The target was a putative Mu-like phage protein from bacteria, with this sequence: MQNKIIEEKDNKYTVIKLSDDKEIKIRHPKGRDLRFAMSGAKTDEAALTFRLASNLTCLSEAELDELEAKDCANILKEVSSFLA

The starting antibody Fv, numbered sequentially along each chain, was: VH: QVQLVQSGAEVKKPGASVKVSCKAFGYNFRKSFIHWVRQAPGQGLEWVGWIIIVINLANYAQKFQGRVTMTRDTSISTAYMELSRLRSDDTAVYYCARELNKDDYLDIWGQGTMVTVSS VL: DIQMTQSPSSVSASVGDRVTIACRASESISNELNWYQQRPGKAPQLLIYAASNLQSGVPSRFSGSGSGTDFTLTINSLQPEDFATYYCQQYHSVNFTFGGGTKLEIK

Folding the sequences together gives this model.
């Protein structure tokens, strides 16, 4: 599956189509985004990734929680690729 | 060369647990999702679940919820599947398979691990 | 879970024949379907991804088509190595499911 990459100003984004056909943009992270995600009290990798996904999509964690499971999984798969 | 190598055959009694390992070679293990798929003798393929290696996040088929745990140890490039409260219909070959870079397909499969559950 | 129904469950054919295998999903899955080949005693191997794309190294006599609920795998001019069991698999749901398989036997 190939997702579109776009550039706006000084940022790159991966565009994902959700199951309801809405598009969301996932901003490609910089070091500051990783540092922000790591600043939480918890250190488990899934919690870190969820926090990073929230920041990069501009969706709150509550909004991420309410997505269809497949949509949330696809976002987490994309975000996890930046950590690999 | 890219490959997945699984642990050896297991014989278990009903009520026991089994833990199967899957060691990855020849690629960046952290970039993969590992799926587990089983096949009872003479039967078709049945998906058990996946784990996203880099974030240690697993998803299980409903049938296995509460009985299966998928883990990994990135320091030795190894994924694990543990199945508890075994019963005779869990007798199967258990495969691990790789999904690389979120491609949504299983391009490399382990050789399979036979798990036999008998009284 | 999305149920995947394959037909036929088995088929007998000769080398050189054309064979078509069907896979039906219980709900629309767009093009989110893969095909695998499993030779006796071996692990499955990916043949086709996203309904119609051949995996690297797969002979061009294999082709896939379909969208929505109805999908087909076609093998043109069967070769001796094609006698195997074929499985479809959907990834539209977060929970993957396989079809029941179609065993292709030599006539």
């Amino acid at each position: 599956m190939q997702n579109k990459i776009i550039e706006e100003k000084d940022n790159k984004y991966t565009v994902i189509k959700l199951s309801d056909d809405k598009e969301i943009k996932i901003r490609h992270p910089k070091g500051r985004d990783l540092r922000f995600a790591m600043s939480g009290a918890k250190t488990d990798e899934a919690a870190l990734t969820f926090r990073l996904a929230s920041n990069l999509t501009c969706l709150s964690e509550a909004e991420l929680d309410e997505l269809e499971a497949k949509d949330c999984a696809n976002i987490l798969k994309e975000v996890s690729s930046f950590l690999a | 060369q890219v490959q997945l190598v699984q642990s050896g055959a297991e014989v278990k009694k009903p009520g026991a647990s089994v833990k199967v390992s899957c060691k990855a070679f020849g690629y960046n293990f952290r970039k993969s999702f590992i799926h587990w798929v089983r096949q009872a003798p003479g039967q078709g393929l049945e998906w058990v679940g996946w784990i996203i290696i880099v974030i240690n996040l697993a998803n299980y088929a409903q049938k296995f919820q509460g009985r299966v745990t998928m883990t990994r140890d990135t320091s030795i490039s190894t994924a694990y599947m543990e199945l508890s409260r075994l019963r005779s219909d869990d007798t199967a070959v258990y495969y691990c398979a790789r999904e690389l870079n979120k491609d949504d397909y299983l391009d490399i499969w382990g050789q399979g691990t036979m798990v036999t559950v008998s009284s | 879970d999305i149920q995947m129904t394959q037909s036929p469950s088995s088929v007998s054919a000769s080398v050189g024949d054309r064979v078509t295998i069907a896979c039906r999903a219980s709900e629309s899955i767009s093009n989110e379907l893969n095909w695998y080949q499993q030779r006796p005693g071996k692990a499955p191997q990916l043949l086709i991804y996203a309904a119609s794309n051949l995996q690297s190294g797969v002979p061009s006599r294999f082709s896939g088509s379909g969208s929505g609920t109805d999908f087909t795998l076609t093998i043109n001019s069967l070769q001796p190595e094609d006698f195997a069991t074929y499985y479809c698999q959907q990834y539209h749901s977060v929970n993957f499911t396989f079809g029941g398989g179609t065993k292709l036997e030599i006539k």

All structures and binding changes described here were predicted by a computational model, and none was measured.

## Heavy 33 and 55, light 91

The first variant swapped heavy phenylalanine 33 to tyrosine, heavy isoleucine 55 to leucine and light tyrosine 91 to leucine. Phe33 had rested against target Lys77, and Ile55 against target Glu45 and Thr49, with a main-chain hydrogen bond to Ala46. The backbone of Tyr91 had hydrogen-bonded to target Lys70.

Predicted affinity fell far below that of the starting design. The model could not place the variant reliably, and the loss could not be assigned to any one swap.

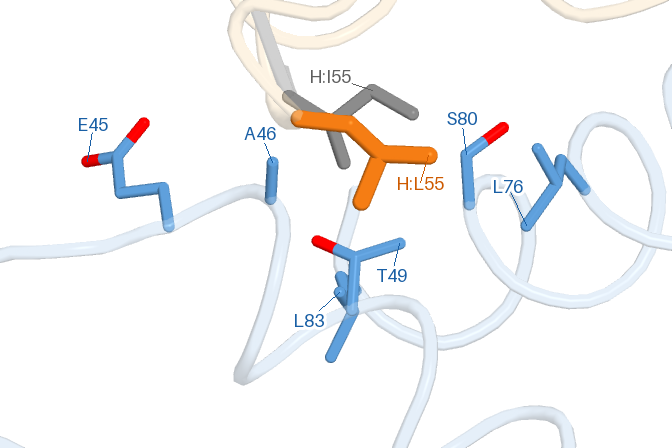
Heavy isoleucine 55 to leucine, with the old side chain gray, the new one orange, and target residues including Glu45, Ala46 and Thr49 blue. Dashes in these pictures mark polar contacts in a single prediction; the text goes by what most predictions agree on, which may be fewer bonds.

## Heavy 52

A lone swap took heavy isoleucine 52 to methionine in CDR-H2, where the isoleucine had only grazed target Lys77 and Ser80.

The modelled interface deteriorated badly, leaving no dependable pose. Such faint contacts did not explain so large a loss, though the longer side chain may have sat poorly among the neighbours it had in this design.

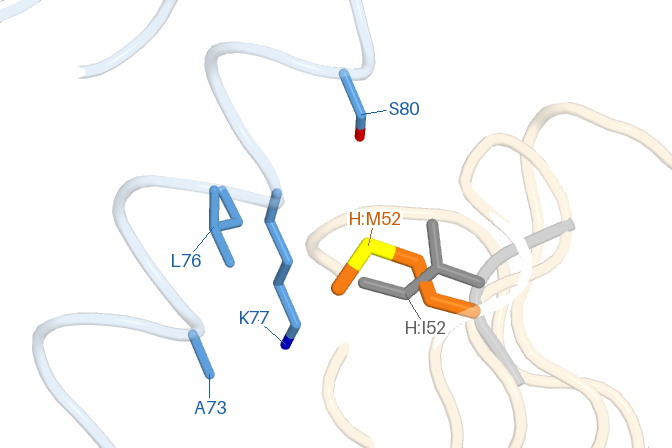
Heavy isoleucine 52 to methionine, beside target Ala73, Leu76, Lys77 and Ser80.

## Heavy 52, 54 and 55

This variant combined heavy isoleucine 52 to glutamate, valine 54 to tryptophan and isoleucine 55 to histidine. Ile52 had skimmed target Lys77 and Ser80, Val54 had leaned on target Ser80 and Leu83, and Ile55 had met target Glu45, Ala46 and Thr49.

By the model, it was much less likely to bind, and its position was uncertain. Adding charge, bulk and polarity together probably overtaxed an aliphatic stretch of the loop.

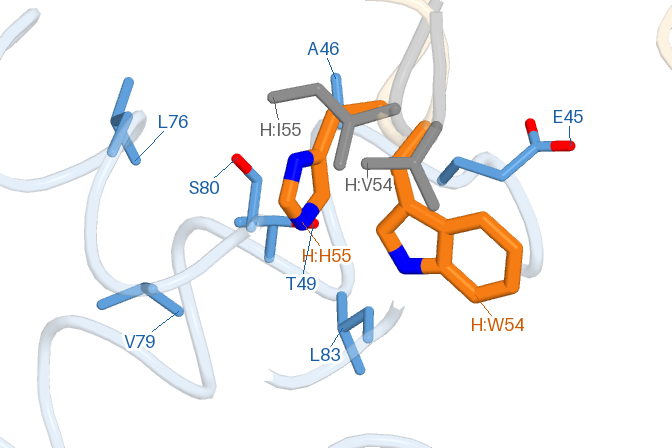
Heavy isoleucine 55 to histidine and valine 54 to tryptophan, overlaid on the earlier pose near target Glu45, Thr49, Ser80 and Leu83.

## Light 32

Light glutamate 32 to aspartate shortened a CDR-L1 side chain that had made no lasting contact with the target.

Predicted affinity was lower, and no convincing complex emerged. With the charge preserved and no direct interaction to lose, the contacts offered no explanation.

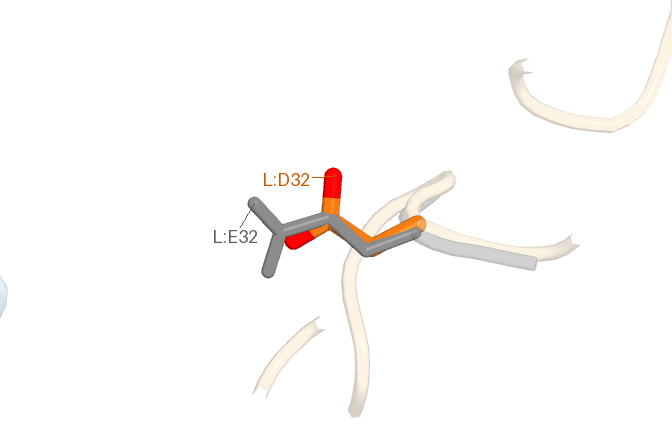
Light glutamate 32 to aspartate, overlaid on the earlier pose, with no target residue near enough to draw.

## Heavy 54, light 55 and 93

Heavy valine 54 to alanine came with light glutamine 55 to alanine and light serine 93 to asparagine. Val54 had lain against target Ser80 and Leu83, Gln55 had no regular partner on the target, and Ser93 had just brushed target Lys70.

Together the swaps were expected to reduce affinity greatly. There was no trustworthy structure to inspect, and this variant alone could not separate the heavy-chain effect from the light.

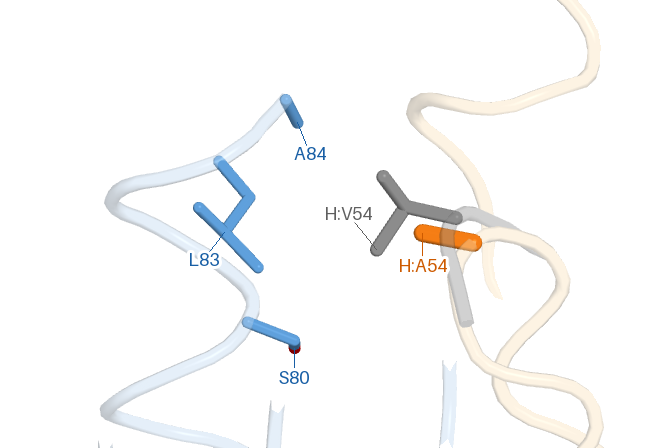
Heavy valine 54 to alanine, near target Ser80, Leu83 and Ala84.

## Heavy 55, 99 and 102

Next were heavy isoleucine 55 to tyrosine, glutamate 99 to tyrosine and lysine 102 to isoleucine. Ile55 had sat against target Glu45 and Thr49. In CDR-H3, Glu99 had formed a salt bridge with target Lys77, while Lys102 had lain along that lysine and paired with target Glu78.

Predicted affinity fell steeply, and the model found no firm placement. Losing complementary charges was a plausible cause, as was crowding from a ring at heavy 55.

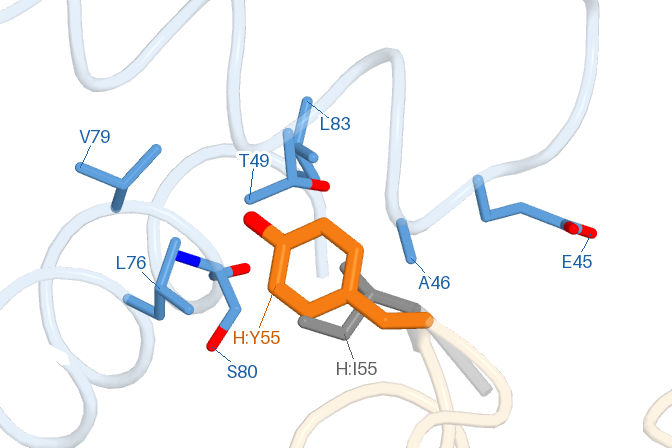
Heavy isoleucine 55 to tyrosine, superposed on the earlier pose by target Glu45, Ala46 and Thr49.

## Heavy 54

Heavy valine 54 to leucine added one carbon to the side chain touching target Ser80 and Leu83.

The modelled interface deteriorated, and the new contacts could not be read with confidence. Since both residues were hydrophobic, the result suggested limited room at this spot.

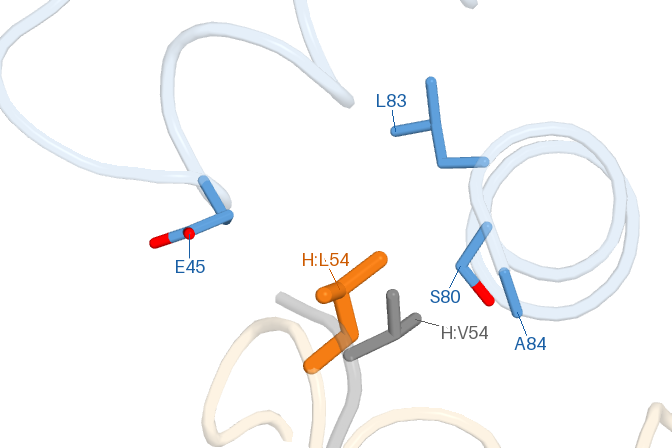
Heavy valine 54 to leucine, with target Glu45, Ser80, Leu83 and Ala84.

## Heavy 54, 102 and 104

Heavy valine 54 to tryptophan was joined by heavy lysine 102 to aspartate and aspartate 104 to leucine. Val54 had contacted target Ser80 and Leu83, while Lys102 and Asp104 had made salt bridges to target Glu78 and Lys77, respectively.

The model rated this variant far less likely to bind and gave it no settled pose. Each swap was suspect: tryptophan added bulk, aspartate put a negative charge near target Glu78, and leucine removed a partner of target Lys77.

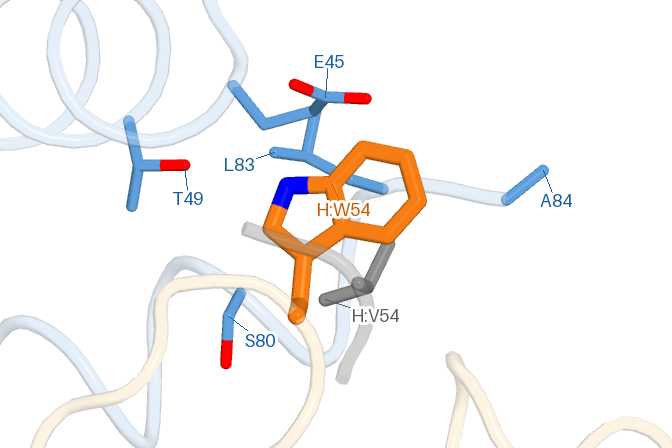
Heavy valine 54 to tryptophan, among target Glu45, Thr49, Ser80, Leu83 and Ala84.

## Heavy 33

Heavy phenylalanine 33 to tryptophan enlarged the CDR-H1 ring that had lain against target Lys77.

Predicted affinity was much lower, with no reliable docking geometry. The indole may have been too broad for the space beside that lysine, which heavy Glu99 and Asp104 also had to reach.

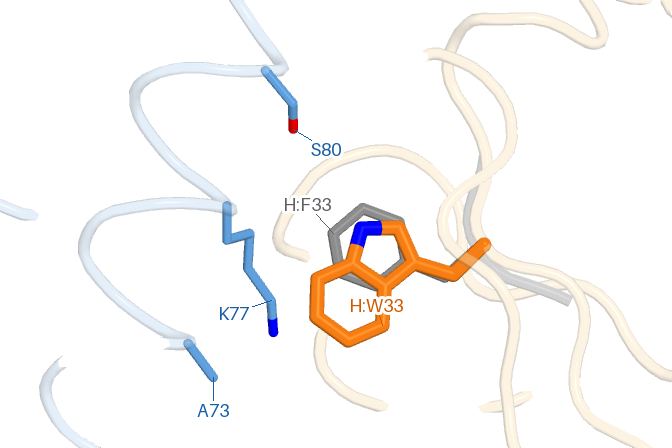
Heavy phenylalanine 33 to tryptophan, next to target Ala73, Lys77 and Ser80.

## Heavy 52 again

Heavy isoleucine 52 to valine trimmed a carbon from the residue lightly touching target Lys77 and Ser80.

This swap was expected to reduce affinity sharply, and the complex was poorly defined. The contacts did not account for it, although the isoleucine's reach may have helped support the surrounding loops.

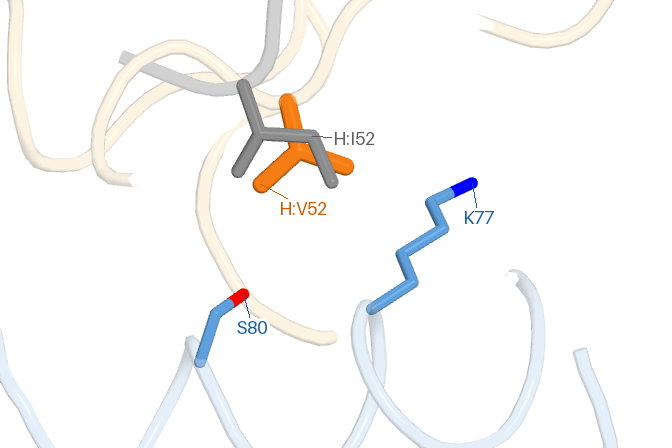
Heavy isoleucine 52 to valine, opposite target Lys77 and Ser80.

## Heavy 50 and 52, light 92

Here the swaps were heavy tryptophan 50 to methionine, heavy isoleucine 52 to glutamate and light histidine 92 to proline. All had made only glancing contact: Trp50 with target Ala73, Ile52 with target Lys77 and Ser80, and His92 with target Lys70.

The modelled interface deteriorated severely and no clear arrangement remained. Possibly the binding site itself was disturbed, by a missing ring, a charge in hydrophobic surroundings or a proline constraining CDR-L3.

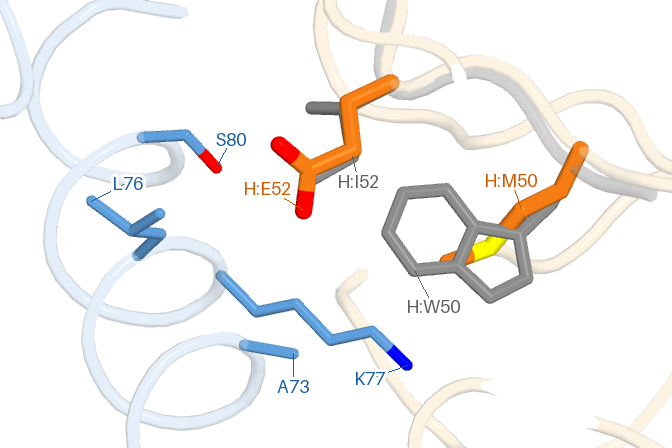
Heavy isoleucine 52 to glutamate and tryptophan 50 to methionine, laid over the earlier pose with target Ala73, Leu76, Lys77 and Ser80.

## Heavy 33 and 99, light 93

This variant carried heavy phenylalanine 33 to leucine, heavy glutamate 99 to tryptophan and light serine 93 to tryptophan. Phe33 and Glu99 had held target Lys77 by packing and by charge, and Ser93 had only just reached target Lys70.

Predicted affinity fell a long way, so the starting design remained the running best. No credible pose resulted, but the lost charge pair or the added bulk could have been responsible.

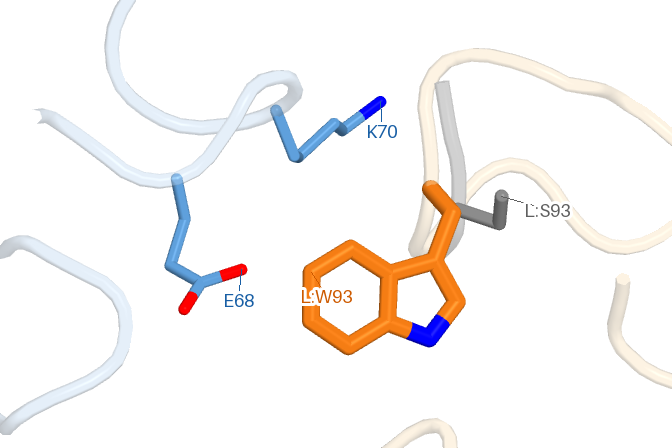
Light serine 93 to tryptophan, superposed on the earlier pose near target Glu68 and Lys70.

## Heavy 54 again

Heavy valine 54 to alanine was now made alone, shrinking the side chain that had met target Ser80 and Leu83.

Predicted affinity rose, and this variant became the running best. Ala54 settled against target Ala84, while heavy Trp50 gained packing with target Ala73 and Lys77, and heavy Ile52 with Lys77. The smaller residue probably let CDR-H2 sit closer to the helix, consistent with leucine's poorer result. It also implicated the light 55 and 93 swaps, alone or in combination, in the earlier loss with this alanine.

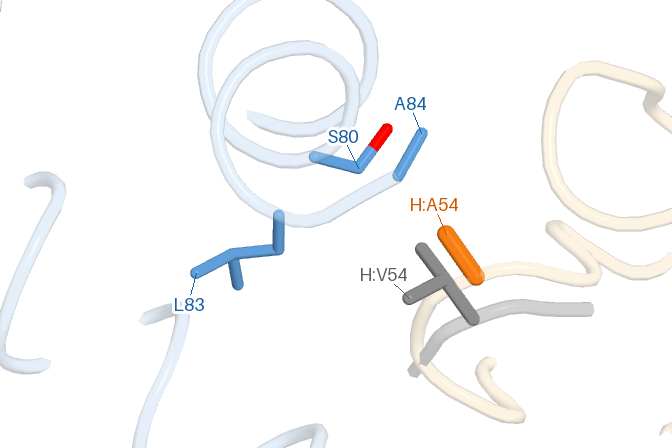
Heavy valine 54 to alanine, alongside target Ser80, Leu83 and Ala84.

## Heavy 31, 33 and 101

With Ala54 retained, the next swaps were heavy lysine 31 to alanine, phenylalanine 33 to methionine and asparagine 101 to leucine. In the running best, Lys31 had grazed target Ala84, Phe33 had pressed on target Lys77, and Asn101 had no persistent target contact.

The modelled interface improved, and all three swaps were carried forward. Ala31 and Met33 kept their predecessors' contacts, while Leu101 spread across target Lys77, Ser80 and Ser81. The packing just gained by heavy Trp50 and Ile52 was lost. Leucine's nonpolar cover over the helix was an attractive explanation, but no variant isolated it.

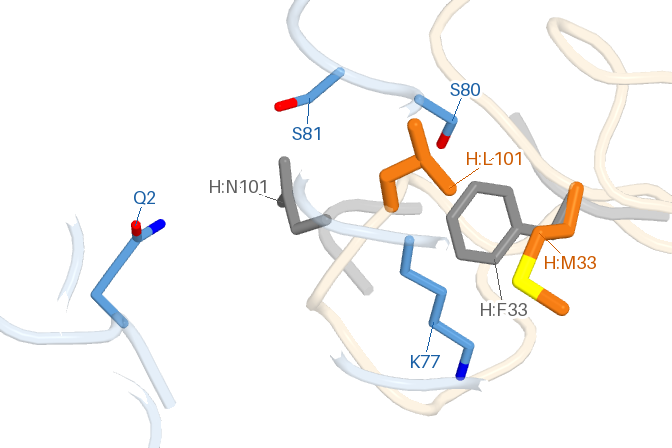
Heavy asparagine 101 to leucine and phenylalanine 33 to methionine, with target Gln2, Lys77, Ser80 and Ser81.

## Heavy 52 revisited

Heavy isoleucine 52 to methionine was then made in the new running best, where Ile52 only skimmed target Lys77 and Ser80.

Predicted affinity was higher, and the swap was kept. Met52 lay along target Ala73, Leu76 and Lys77. The backbone of heavy Asp103 gained a hydrogen bond to target Lys77, although heavy Lys102 lost its packing and salt bridge with target Glu78.

The same swap had been very costly in the starting design. The intervening changes, perhaps the smaller heavy Ala54 or the more flexible Met33, had presumably opened a path for an unbranched side chain to reach this hydrophobic patch.

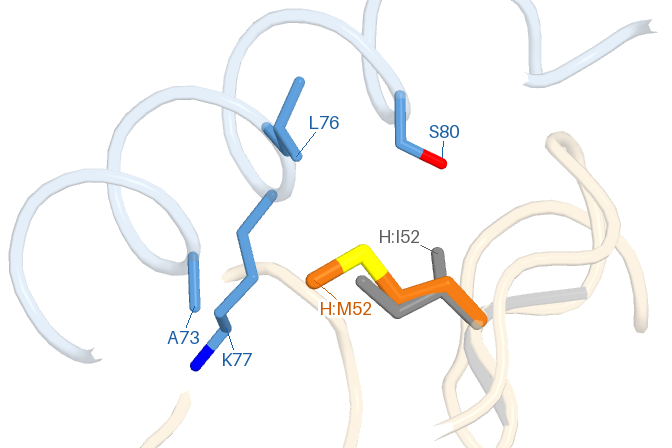
Heavy isoleucine 52 to methionine, facing target Ala73, Leu76, Lys77 and Ser80.

## An aromatic at heavy 52

Heavy methionine 52 to phenylalanine put a ring where the methionine had contacted target Ala73, Leu76 and Lys77.

By the model, this variant was less likely to bind, so methionine stayed. Phe52 kept target Leu76 and Lys77 but traded Ala73 for Ser80. Heavy Arg30 left target Leu83 and Ala84 for a salt bridge with Glu45, heavy Ile55 gained packing with target Ala46, and heavy Leu101 came off target Lys77. The rigid ring seemed to shift its neighbours at a net cost.

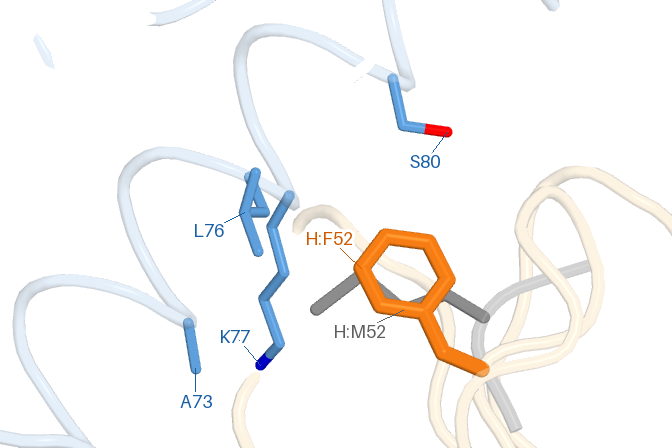
Heavy methionine 52 to phenylalanine, by target Ala73, Leu76, Lys77 and Ser80.

## What the predictions favored

The overall best design carried heavy Ala31, Met33, Met52, Ala54 and Leu101, and its predicted affinity was far higher than the starting design's. The model was moderately confident of its interface.

Its sequence was: VH: QVQLVQSGAEVKKPGASVKVSCKAFGYNFRASMIHWVRQAPGQGLEWVGWIMIAINLANYAQKFQGRVTMTRDTSISTAYMELSRLRSDDTAVYYCARELLKDDYLDIWGQGTMVTVSS VL: DIQMTQSPSSVSASVGDRVTIACRASESISNELNWYQQRPGKAPQLLIYAASNLQSGVPSRFSGSGSGTDFTLTINSLQPEDFATYYCQQYHSVNFTFGGGTKLEIK

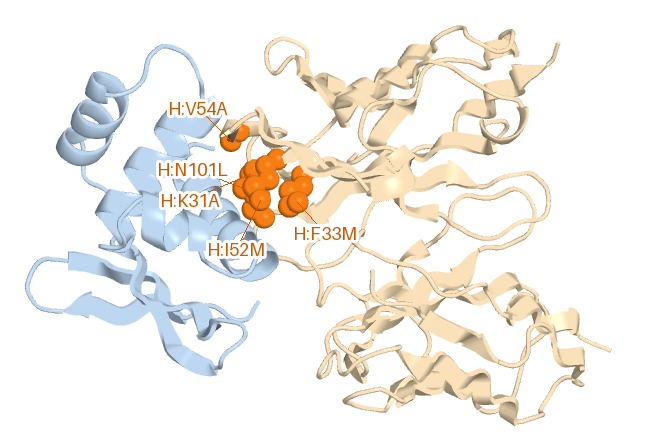
The whole final complex, with the target pale blue, the binder pale orange and the side chains changed from the start as orange spheres.

The predictions favored a binder built around target Lys77. Acidic heavy Glu99 and Asp104 met its charge, the backbone of heavy Asp103 added a hydrogen bond, and nonpolar heavy Met33, Met52 and Leu101 packed around it. On one flank, heavy Arg30 held target Ala84 and the Leu83 backbone, heavy Ile55 covered target Thr49 and Ser80, and heavy framework Arg72 paired with target Glu45. On the other, the backbone of light Tyr91 bonded to target Lys70, and light Val94 rested on target Ala69 and Lys70.

The model preferred a small residue at heavy 54 and, only once the other swaps were in place, a long, flexible hydrophobic one at heavy 52. It argued against extra bulk at heavy 54, tryptophan at heavy 33, valine or phenylalanine at heavy 52 in the settings tried, and aspartate at light 32. It also favored keeping heavy Ile55 and the acids around target Lys77, though these were only ever replaced alongside other swaps.